# Fitting a minibinder to the helices of AlgJ

This site on AlgJ, an alginate O-acetyltransferase complex protein from Burkholderiales, posed a problem of mixed chemistry. Its helices displayed leucine, valine and tryptophan close to arginine and aspartate, so a binder had to cover greasy surface without stranding charges away from water.

Target sequence: MKPSDKPDTAGRPDAGRPDAGHRLTACVVAILLAAGLGWGGWRLAQARLSGADLAPSAWLDGSAGAVLNQALALPRQADVDTWNAALRYRLLGDLGDQVAMGCPQWLFYRDGLRPPPGVHVLDERLRLMRHWVRELRARQVQVLVVAVPDKSRIESAQLCGLPVSQPMRQVLDDWQAALRADGVPFVDLREALRAAPAPRFFRTDVHMNAQGAQAAAARVAEAALPLLSGAGTQAFKTDPAPAPQPRMGDLIVLAGLERAPPGWRPDLEQVSEAKIEPVRGGGLLDEPAPVDVLLAGTSNGRRSQFAERLGMGLGREVWNMSLDGGQFSGSLTMALNQRAQWPASLKLVIWEFSENALSLPLTADELALLARIP

Starting 74-residue minibinder: MSEEEKKEIRFILFLIQLYYAYLRLMAVIEEKYNGEISPEEFEEKLEELKDRLEKIGREYGPEEQIDYFKELFS

Predicted structure:
Amino acid sequence: MKPSDKPDTAGRPDAGRPDAGHRLTACVVAILLAAGLGWGGWRLAQARLSGADLAPSAWLDGSAGAVLNQALALPRQADVDTWNAALRYRLLGDLGDQVAMGCPQWLFYRDGLRPPPGVHVLDERLRLMRHWVRELRARQVQVLVVAVPDKSRIESAQLCGLPVSQPMRQVLDDWQAALRADGVPFVDLREALRAAPAPRFFRTDVHMNAQGAQAAAARVAEAALPLLSGAGTQAFKTDPAPAPQPRMGDLIVLAGLERAPPGWRPDLEQVSEAKIEPVRGGGLLDEPAPVDVLLAGTSNGRRSQFAERLGMGLGREVWNMSLDGGQFSGSLTMALNQRAQWPASLKLVIWEFSENALSLPLTADELALLARIP
Amino acid sequence: MSEEEKKEIRFILFLIQLYYAYLRLMAVIEEKYNGEISPEEFEEKLEELKDRLEKIGREYGPEEQIDYFKELFS
């Protein structure tokens, strides 16, 4: 309120003097009323209503109301929603309650900047982690835990003063310190991602781009190889990159701007990514390699060919059970629910989630499990 | 643009959203009164409108807009 210049002395507004804001608001209300009356009148004139349509009997049976409602047809809700979002973005720089802008054209997810109010669940998540690690070890399957650093941590040069809360700055260190104390293998991706050429995350999305995914997958593979008795023998090939295509970033969609025209939303990124594929043997006698590695990840495990890049670093095809929207535990629990189907060759589960999931509310399934474990 | 001008534009956009929600409510009430929709359809449309109003509240901050509204009458 400091920039609002009040000509009065402190604590006493100028009674009866119109504020510039009050006159603007009054004009807008008057314009809306006049536009509604004018547009409604024009529509009714265009409808060419008959006297029978407006006769008293038509009002008693409701037919006149139906005719008037048809003549005053309202804009579609989806278009209203898009223009609301577009006007808020263009006029106010406001991307809603889930998305924030750092530097120009750089979007950030608010859950990566601050926890939801009143959510303090790290201890519960550690209890869940210990439980699942014990279950995996009881089956002679090793685990490698991968908390992907939030975009705001790695692309900090693009924040342009956008604040990151102290809990979010601390949570990854606290998580990994507990894993270290418990002797649970994990990967700290911060150095590998910071060392990769910028940017490592898409500008308008929460996900790593191809450069980030490659650096992250290489570091995860390096950490996983000692748990797997070294590299496998699966070769991979990389096809030529296609022509760049516009990519709709998830944060543009989350801000409600997907259908907004150019200039009324953040710019789309132009993305080209060379396809990575395993090289297949040509003979009928070639058997597929046994499945040694299961990736229980989030959307990070499926975007920017993370699983293929990981497989290339391991020399193995990875069984990718990653789940969009799985958060902290969804893919891991889905994989564990199918453990009767696991091949005997399975040696390693790579459990991947975004670090911001450590600060999100517990799910109903997580709460139910916590009630059953010590 | 000044912070006060942004606050006013934000309030005006809030009013436009409420005005549209009001027009939709009028249309739904007329449809029900005229027998054009079933009671089940009416309840569904009211629930959609309630969800819309909650979204408007989250987008604009209902306490902030109430405070600004009170300023208009000071």
């Amino acid at each position: 309120m400091k920039p609002s210049d009040k000509p009065d002395t402190a604590g006493r507004p100028d009674a009866g003097r119109p504020d510039a804001g009050h006159r603007l608001t009054a004009c807008v209300v008057a314009i809306l009323l006049a536009a509604g009356l004018g547009w409604g009148g024009w529509r009714l004139a265009q409808a060419r209503l008959s006297g029978a349509d407006l006769a008293p009997s038509a009002w008693l049976d409701g037919s006149a109301g139906a005719v008037l409602n048809q003549a005053l047809a309202l804009p579609r809700q989806a278009d209203v929603d898009t223009w609301n979002a577009a006007l808020r973005y263009r006029l106010l720089g406001d991307l809603g309650d889930q998305v924030a802008m750092g530097c120009p054209q750089w979007l950030f997810y608010r859950d990566g900047l601050r926890p939801p109010p009143g959510v303090h669940v790290l201890d519960e998540r550690l209890r869940l982690m210990r439980h699942w690690v014990r279950e995996l070890r009881a089956r002679q399957v090793q685990v490698l835990v991968v908390a992907v650093p939030d975009k705001s941590r790695i692309e900090s040069a693009q924040l342009c003063g956008l604040p990151v809360s102290q809990p979010m700055r601390q949570v990854l260190d606290d998580w990994q310190a507990a894993l270290r104390a418990d002797g649970v293998p994990f990967v700290d991706l911060r150095e590998a991602l910071r060392a990769a050429p910028a940017p490592r995350f898409f500008r308008t999305d929460v996900h790593m781009n191809a450069q980030g995914a490659q650096a992250a997958a290489a570091r995860v593979a390096e950490a996983a190889l000692p748990l797997l008795s070294g590299a496998g023998t699966q070769a991979f090939k990389t096809d030529p990159a296609p022509a760049p295509q516009p990519r709709m970033g998830d944060l543009i969609v989350l801000a409600g701007l997907e259908r907004a025209p150019p200039g009324w939303r953040p710019d789309l990124e132009q993305v080209s990514e060379a396809k990575i594929e395993p090289v297949r043997g040509g003979g009928l006698l070639d058997e597929p390699a046994p499945v040694d590695v299961l990736l229980a990840g989030t959307s990070n495990g499926r975007r920017s060919q993370f699983a293929e890049r990981l497989g290339m670093g391991l020399g193995r095809e990875v069984w990718n059970m990653s789940l969009d929207g799985g958060q902290f535990s969804g893919s891991l629990t889905m994989a564990l629910n199918q453990r009767a189907q696991w091949p005997a060759s399975l040696k390693l589960v790579i459990w991947e989630f975004s670090e911001n999931a450590l600060s999100l509310p517990l799910t109903a399934d997580e709460l139910a499990l916590l009630a059953r474990i010590p | 643009m000044s912070e006060e001008e942004k606050k006013e534009i934000r309030f005006i956009l809030f009013l436009i959203q409420l005005y549209y929600a009001y027009l939709r409510l009028m249309a739904v009430i007329e449809e029900k009164y005229n027998g054009e929709i079933s009671p089940e359809e009416f309840e569904e449309k009211l629930e959609e409108l309630k969800d819309r109003l909650e979204k408007i509240g989250r987008e604009y901050g209902p306490e902030e807009q109430i405070d600004y509204f009170k300023e208009l009458f000071s």

All structures and binding effects here were computed, not measured. Each design was made by editing the best one so far, called the parent.

## Along the binder's first helix

The first design changed Ile9 to Glu and Glu30 to Lys. Ile9 had rested against target Leu91 and Leu92, while Glu30 had grazed target Gly65 and Asn69. What these edits did to predicted binding was weaken it greatly, and both were dropped. No reliable pose emerged. A charge facing leucines was a plausible cause, though neither edit was tested alone.

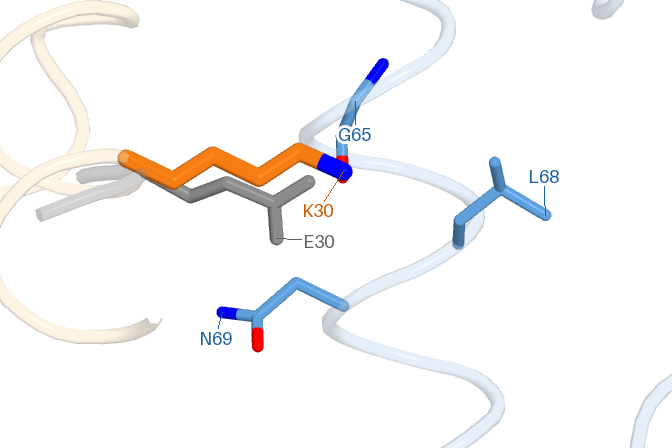
Glu30 to Lys, overlaid on the parent's pose near target Gly65, Leu68 and Asn69, with the old side chain gray, the new orange and target residues blue. These views use one predicted model apiece and draw its polar contacts as dashes; only those that persist from model to model count as bonds in the text.

Next came Leu15 to Val, Ala27 to Asp and Glu30 to Ile. Only Glu30 had touched the target, and lightly. Introducing these edits increased predicted affinity, making this the parent. Asp27 lay against target Trp39 and formed a salt bridge with Arg43, Ile30 met target Arg43 and Leu44, and Val15 brushed target Val29 and Leu32. Charge pairing beside new nonpolar contact probably helped.

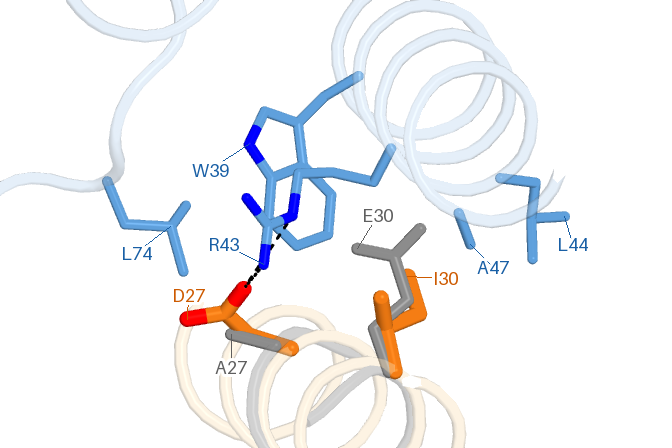
Glu30 to Ile and Ala27 to Asp, near target Trp39, Arg43 and Leu44.

Tyr20 to His came alone. The tyrosine had contacted target Leu74, Pro75, Gln77 and Val80, hydrogen bonding to the backbone of Pro75 and Gln77. After the edit, modelled affinity was higher, and His20 was kept. It retained those neighbours and the Pro75 bond, while binder Gln17 switched its hydrogen bond from target Asn84 to Asp81. The smaller ring may have fitted more comfortably.

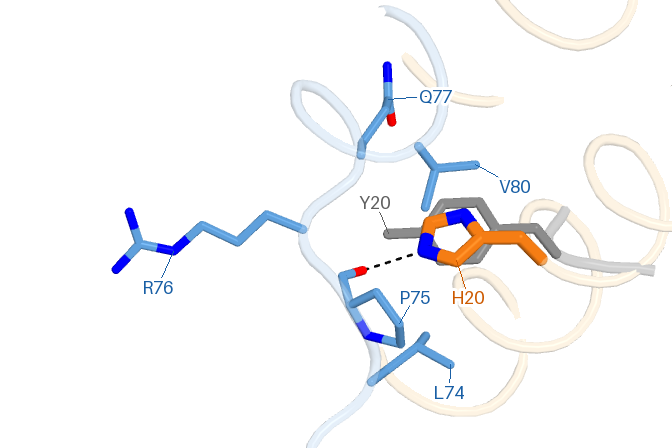
Tyr20 to His, among target Leu74, Pro75, Gln77 and Val80.

## The charged patch and the nonpolar face

Leu23 to Met was paired with Glu59 to Asn. Leu23 had touched target Gly36, Trp39 and Leu74; Glu59 had formed a salt bridge with target Arg88 but sat near Asp97. With these edits, the predicted association seemed to improve, and both were kept. Met23 still met target Trp39 and Leu74, while Asn59 leaned on target Arg88 and hydrogen bonded to Asp97's backbone. Relief of charge repulsion may have outweighed the lost bridge.

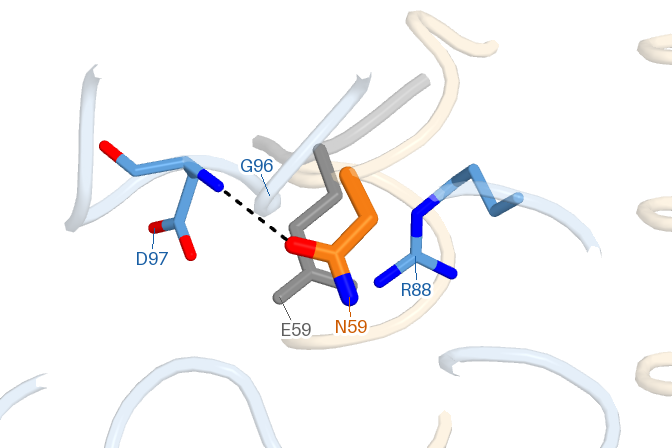
Glu59 to Asn, beside target Arg88, Gly96 and Asp97.

Another design combined Tyr19 to Ile, Tyr33 to Thr and Arg52 to Lys. Tyr19 had hydrogen bonded to the backbone of target Leu32 and Gly36, Tyr33 had no lasting contact, and Arg52 had touched target Gln77 and paired with Asp81. The computed effect was to weaken binding, so the parent stayed. Ile19 lost the backbone bonds, and Lys52 kept the salt bridge but left target Gln77. Either loss could have mattered.

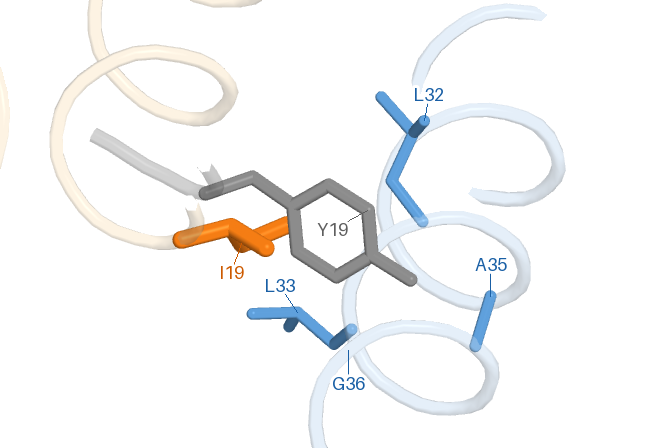
Tyr19 to Ile, near target Leu32, Leu33 and Gly36.

Ile9 to Ala and Phe69 to Met followed. Ile9 had covered target Leu91 and Leu92, whereas Phe69 had no regular target partner. Introducing the pair sharply decreased predicted affinity, and it was discarded. The binder could not be placed with confidence. Alanine may have been too short to reach the leucines, or Met69 may have disturbed the binder's fold.

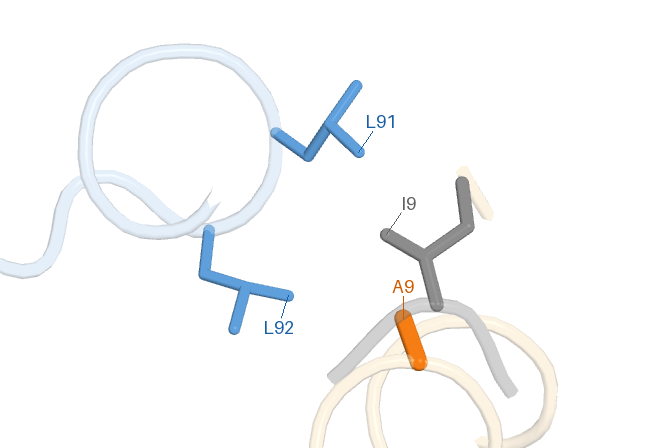
Ile9 to Ala, beside target Leu91 and Leu92.

Then came His20 to Tyr and Tyr22 to Phe. His20 had engaged target Pro75, Gln77 and Val80; Tyr22 had made no consistent contact. After these edits, expected affinity was lower, and neither was kept. Tyr20 regained its bond to target Gln77's backbone, while Phe22 stayed unengaged. This agreed with the earlier preference for histidine, suggesting that an extra hydrogen bond need not mean a better fit.

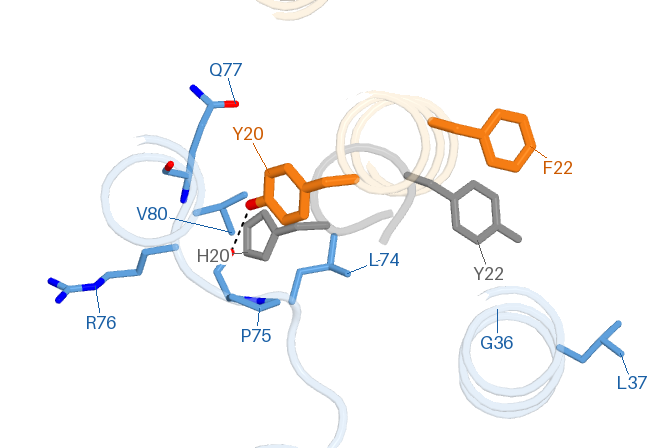
His20 to Tyr and Tyr22 to Phe, with target Gly36, Leu37, Pro75 and Gln77.

## The edges of the interface

Glu8 to Gly, Ile12 to Leu and Ile30 to Lys altered residues that had sat by target Asp19, Thr25 and Arg43, respectively. With these edits, the modelled association seemed to hold, and the parent remained. Gly8 shed the repulsion from target Asp19, Leu12 reached target Val28, and Lys30 touched target Ala47 but approached the positive Arg43. Removing one repulsion while adding another may have cancelled out.

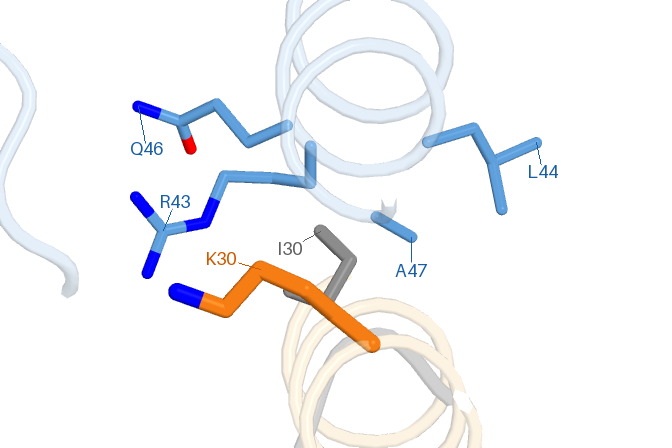
Ile30 to Lys, near target Arg43, Leu44 and Ala47.

Glu8 to Asn came with Val15 to Met. Glu8 had been near target Asp19, and Val15 against target Val29. What these edits did to predicted binding was leave it about as it was, and neither was adopted. Asn8 skimmed target Gly21, His22 and Thr25, and Met15 stayed on target Val29. The repulsion at Glu8 apparently cost little.

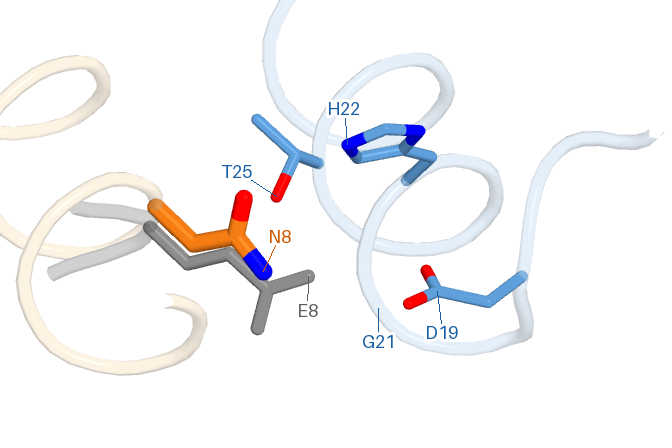
Glu8 to Asn, near target Asp19, Gly21, His22 and Thr25.

Phe69 to Tyr added a hydroxyl to a third-helix residue without persistent target contact. Introducing it greatly decreased computed affinity, so Phe69 stayed. Tyr69 found no partner either, but the pose shifted and binder Tyr60 lost its hydrogen bonds to target Asn84 and Arg88. The effect was probably indirect, perhaps through the binder's internal packing.

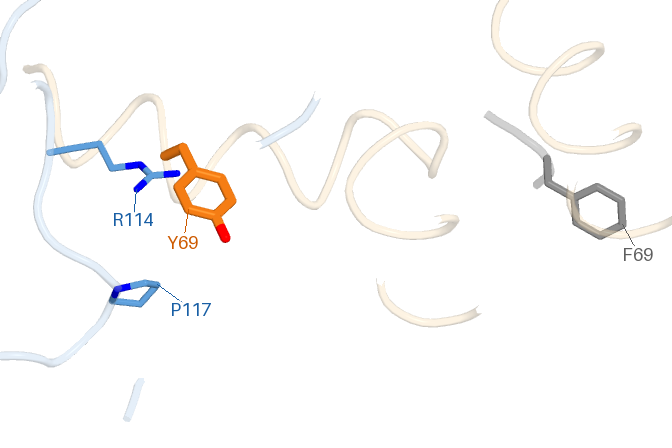
Phe69 to Tyr, with target Arg114 and Pro117.

## The central helices and their flanks

The next design made Leu13 to Val, Tyr19 to Lys and Arg24 to Gln. Leu13 had lain on target Leu87 and Arg88, Tyr19 on target Leu32, Leu33 and Gly36, and Arg24 had grazed target Leu74 and Gln77. Afterwards, predicted affinity was far lower, and the edits were dropped. Val13 kept its partners and Gln24 hydrogen bonded to target Gln77, but Lys19 lost target Leu33 and the backbone bonds. Charge on this greasy stretch was one possible cause.

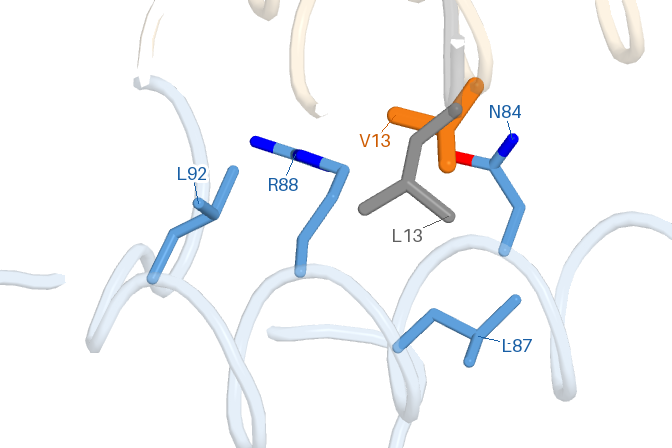
Leu13 to Val, among target Asn84, Leu87, Arg88 and Leu92.

Ile30 to His accompanied Arg52 to Met. Ile30 had touched target Arg43, and Arg52 target Gln77 and Asp81. With these edits, the modelled association seemed to deteriorate badly, and the parent stood. His30 met target Ala66 instead, while Met52 kept target Gln77 but lost the Asp81 salt bridge. Both the displaced contact and the lost charge pairing may have contributed.

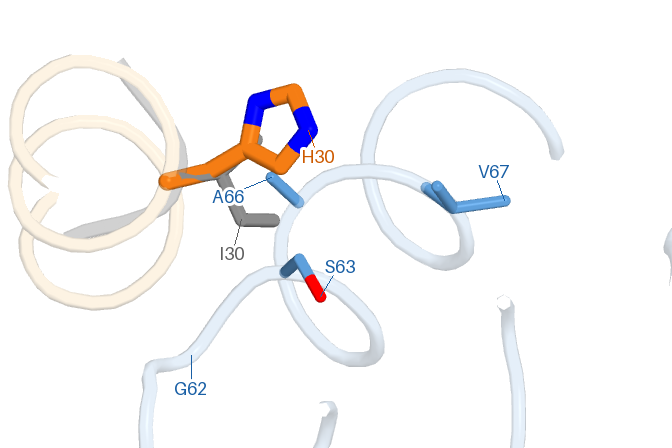
Ile30 to His, near target Gly62, Ser63, Ala66 and Val67.

Met26 to Lys and Leu72 to Ala came next. Met26 had brushed target Trp39 and Leu44; Leu72 had rested on target His22 and Thr25. Their predicted effect was to weaken binding severely, and both were discarded. Lys26 contacted target Gly40 and Leu44 near the positive Arg43, while Ala72 made only a backbone hydrogen bond, to target Arg23. Repulsion, lost packing or both could explain it.

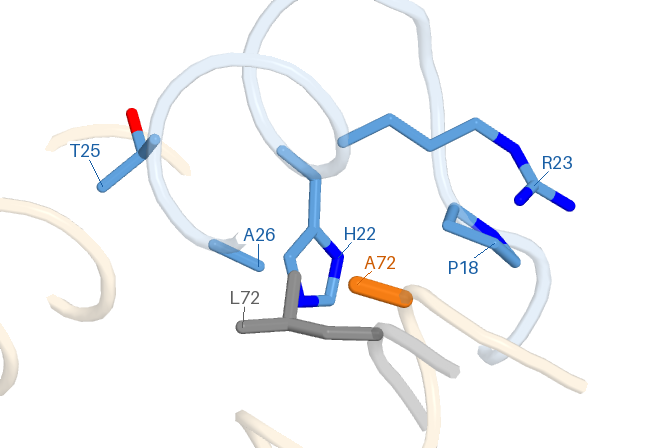
Leu72 to Ala, near target His22, Arg23 and Thr25.

Ile16 to Trp was combined with Tyr19 to Thr. Ile16 had scarcely reached target Leu32, while Tyr19 had lain along target Leu32, Leu33 and Gly36. Introducing these edits increased expected affinity, and both were kept. Trp16 nestled against target Val80, Trp83, Asn84 and Leu87, whereas Thr19 only skimmed the tyrosine's old partners. The broad indole ring probably more than repaid that loss, though it was never tested alone.

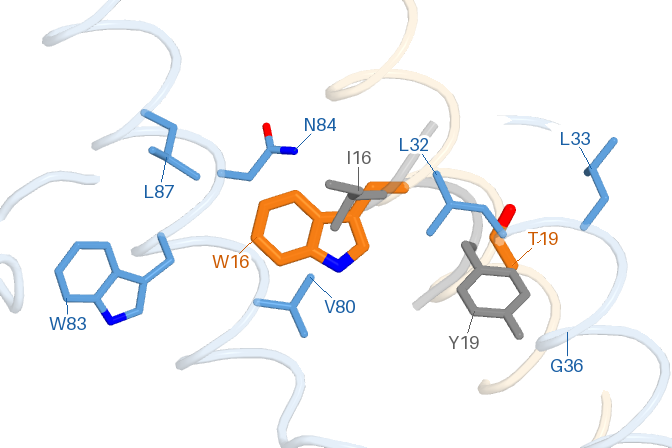
Ile16 to Trp and Tyr19 to Thr, with target Leu32, Gly36, Val80, Trp83 and Leu87.

Arg58 to Tyr came with Phe73 to Thr. Arg58 had formed a salt bridge with target Asp97, and Phe73 had touched target Ala26 and Val29. After these edits, predicted affinity was about the same, and the parent stayed. Tyr58 still touched target Asp97, but the bridges from binder positions 55 and 58 vanished, and Thr73 made no lasting contact. These interactions apparently added little.

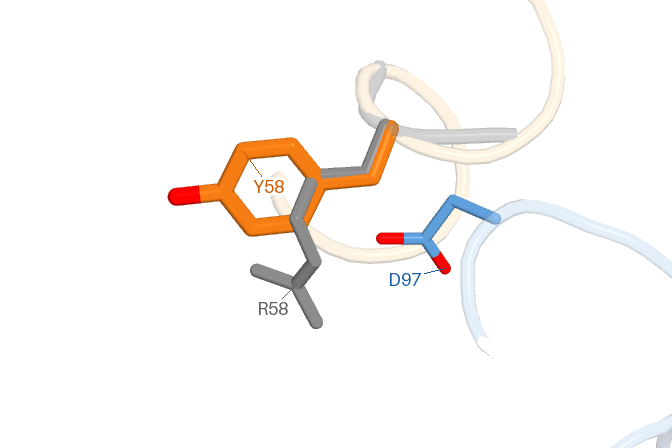
Arg58 to Tyr, beside target Asp97.

## The whole interface

The best design, predicted to bind far better than the start, carried Leu15 to Val, Ile16 to Trp, Tyr19 to Thr, Tyr20 to His, Leu23 to Met, Ala27 to Asp, Glu30 to Ile and Glu59 to Asn.

Its sequence: MSEEEKKEIRFILFVWQLTHAYMRLMDVIIEKYNGEISPEEFEEKLEELKDRLEKIGRNYGPEEQIDYFKELFS

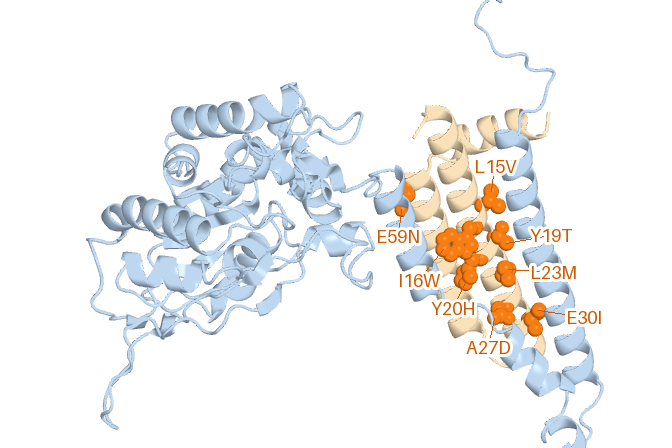
The final complex, with the target pale blue, the binder pale orange and side chains changed from the start as orange spheres.

The predictions favored a largely nonpolar face on the binder's first helix: Ile9 on target Leu91 and Leu92, a large aromatic at 16 against target Trp83, paired with a small residue at 19, and Ile30 by target Leu44. Among polar residues, they favored histidine over tyrosine at binder position 20, an acid at 27 for target Arg43, arginine at 52 for target Asp81, and a neutral amide at 59 near target Asp97. Binder positions 8, 15, 58 and 73 looked tolerant.

The predictions disfavored designs with a charged or tiny residue at binder position 9, lysine at 19 or 26, alanine at 72, or a replacement for Phe69. Only His20 and Tyr69 were tested as single edits, so the other preferences remained inferences from edits made together.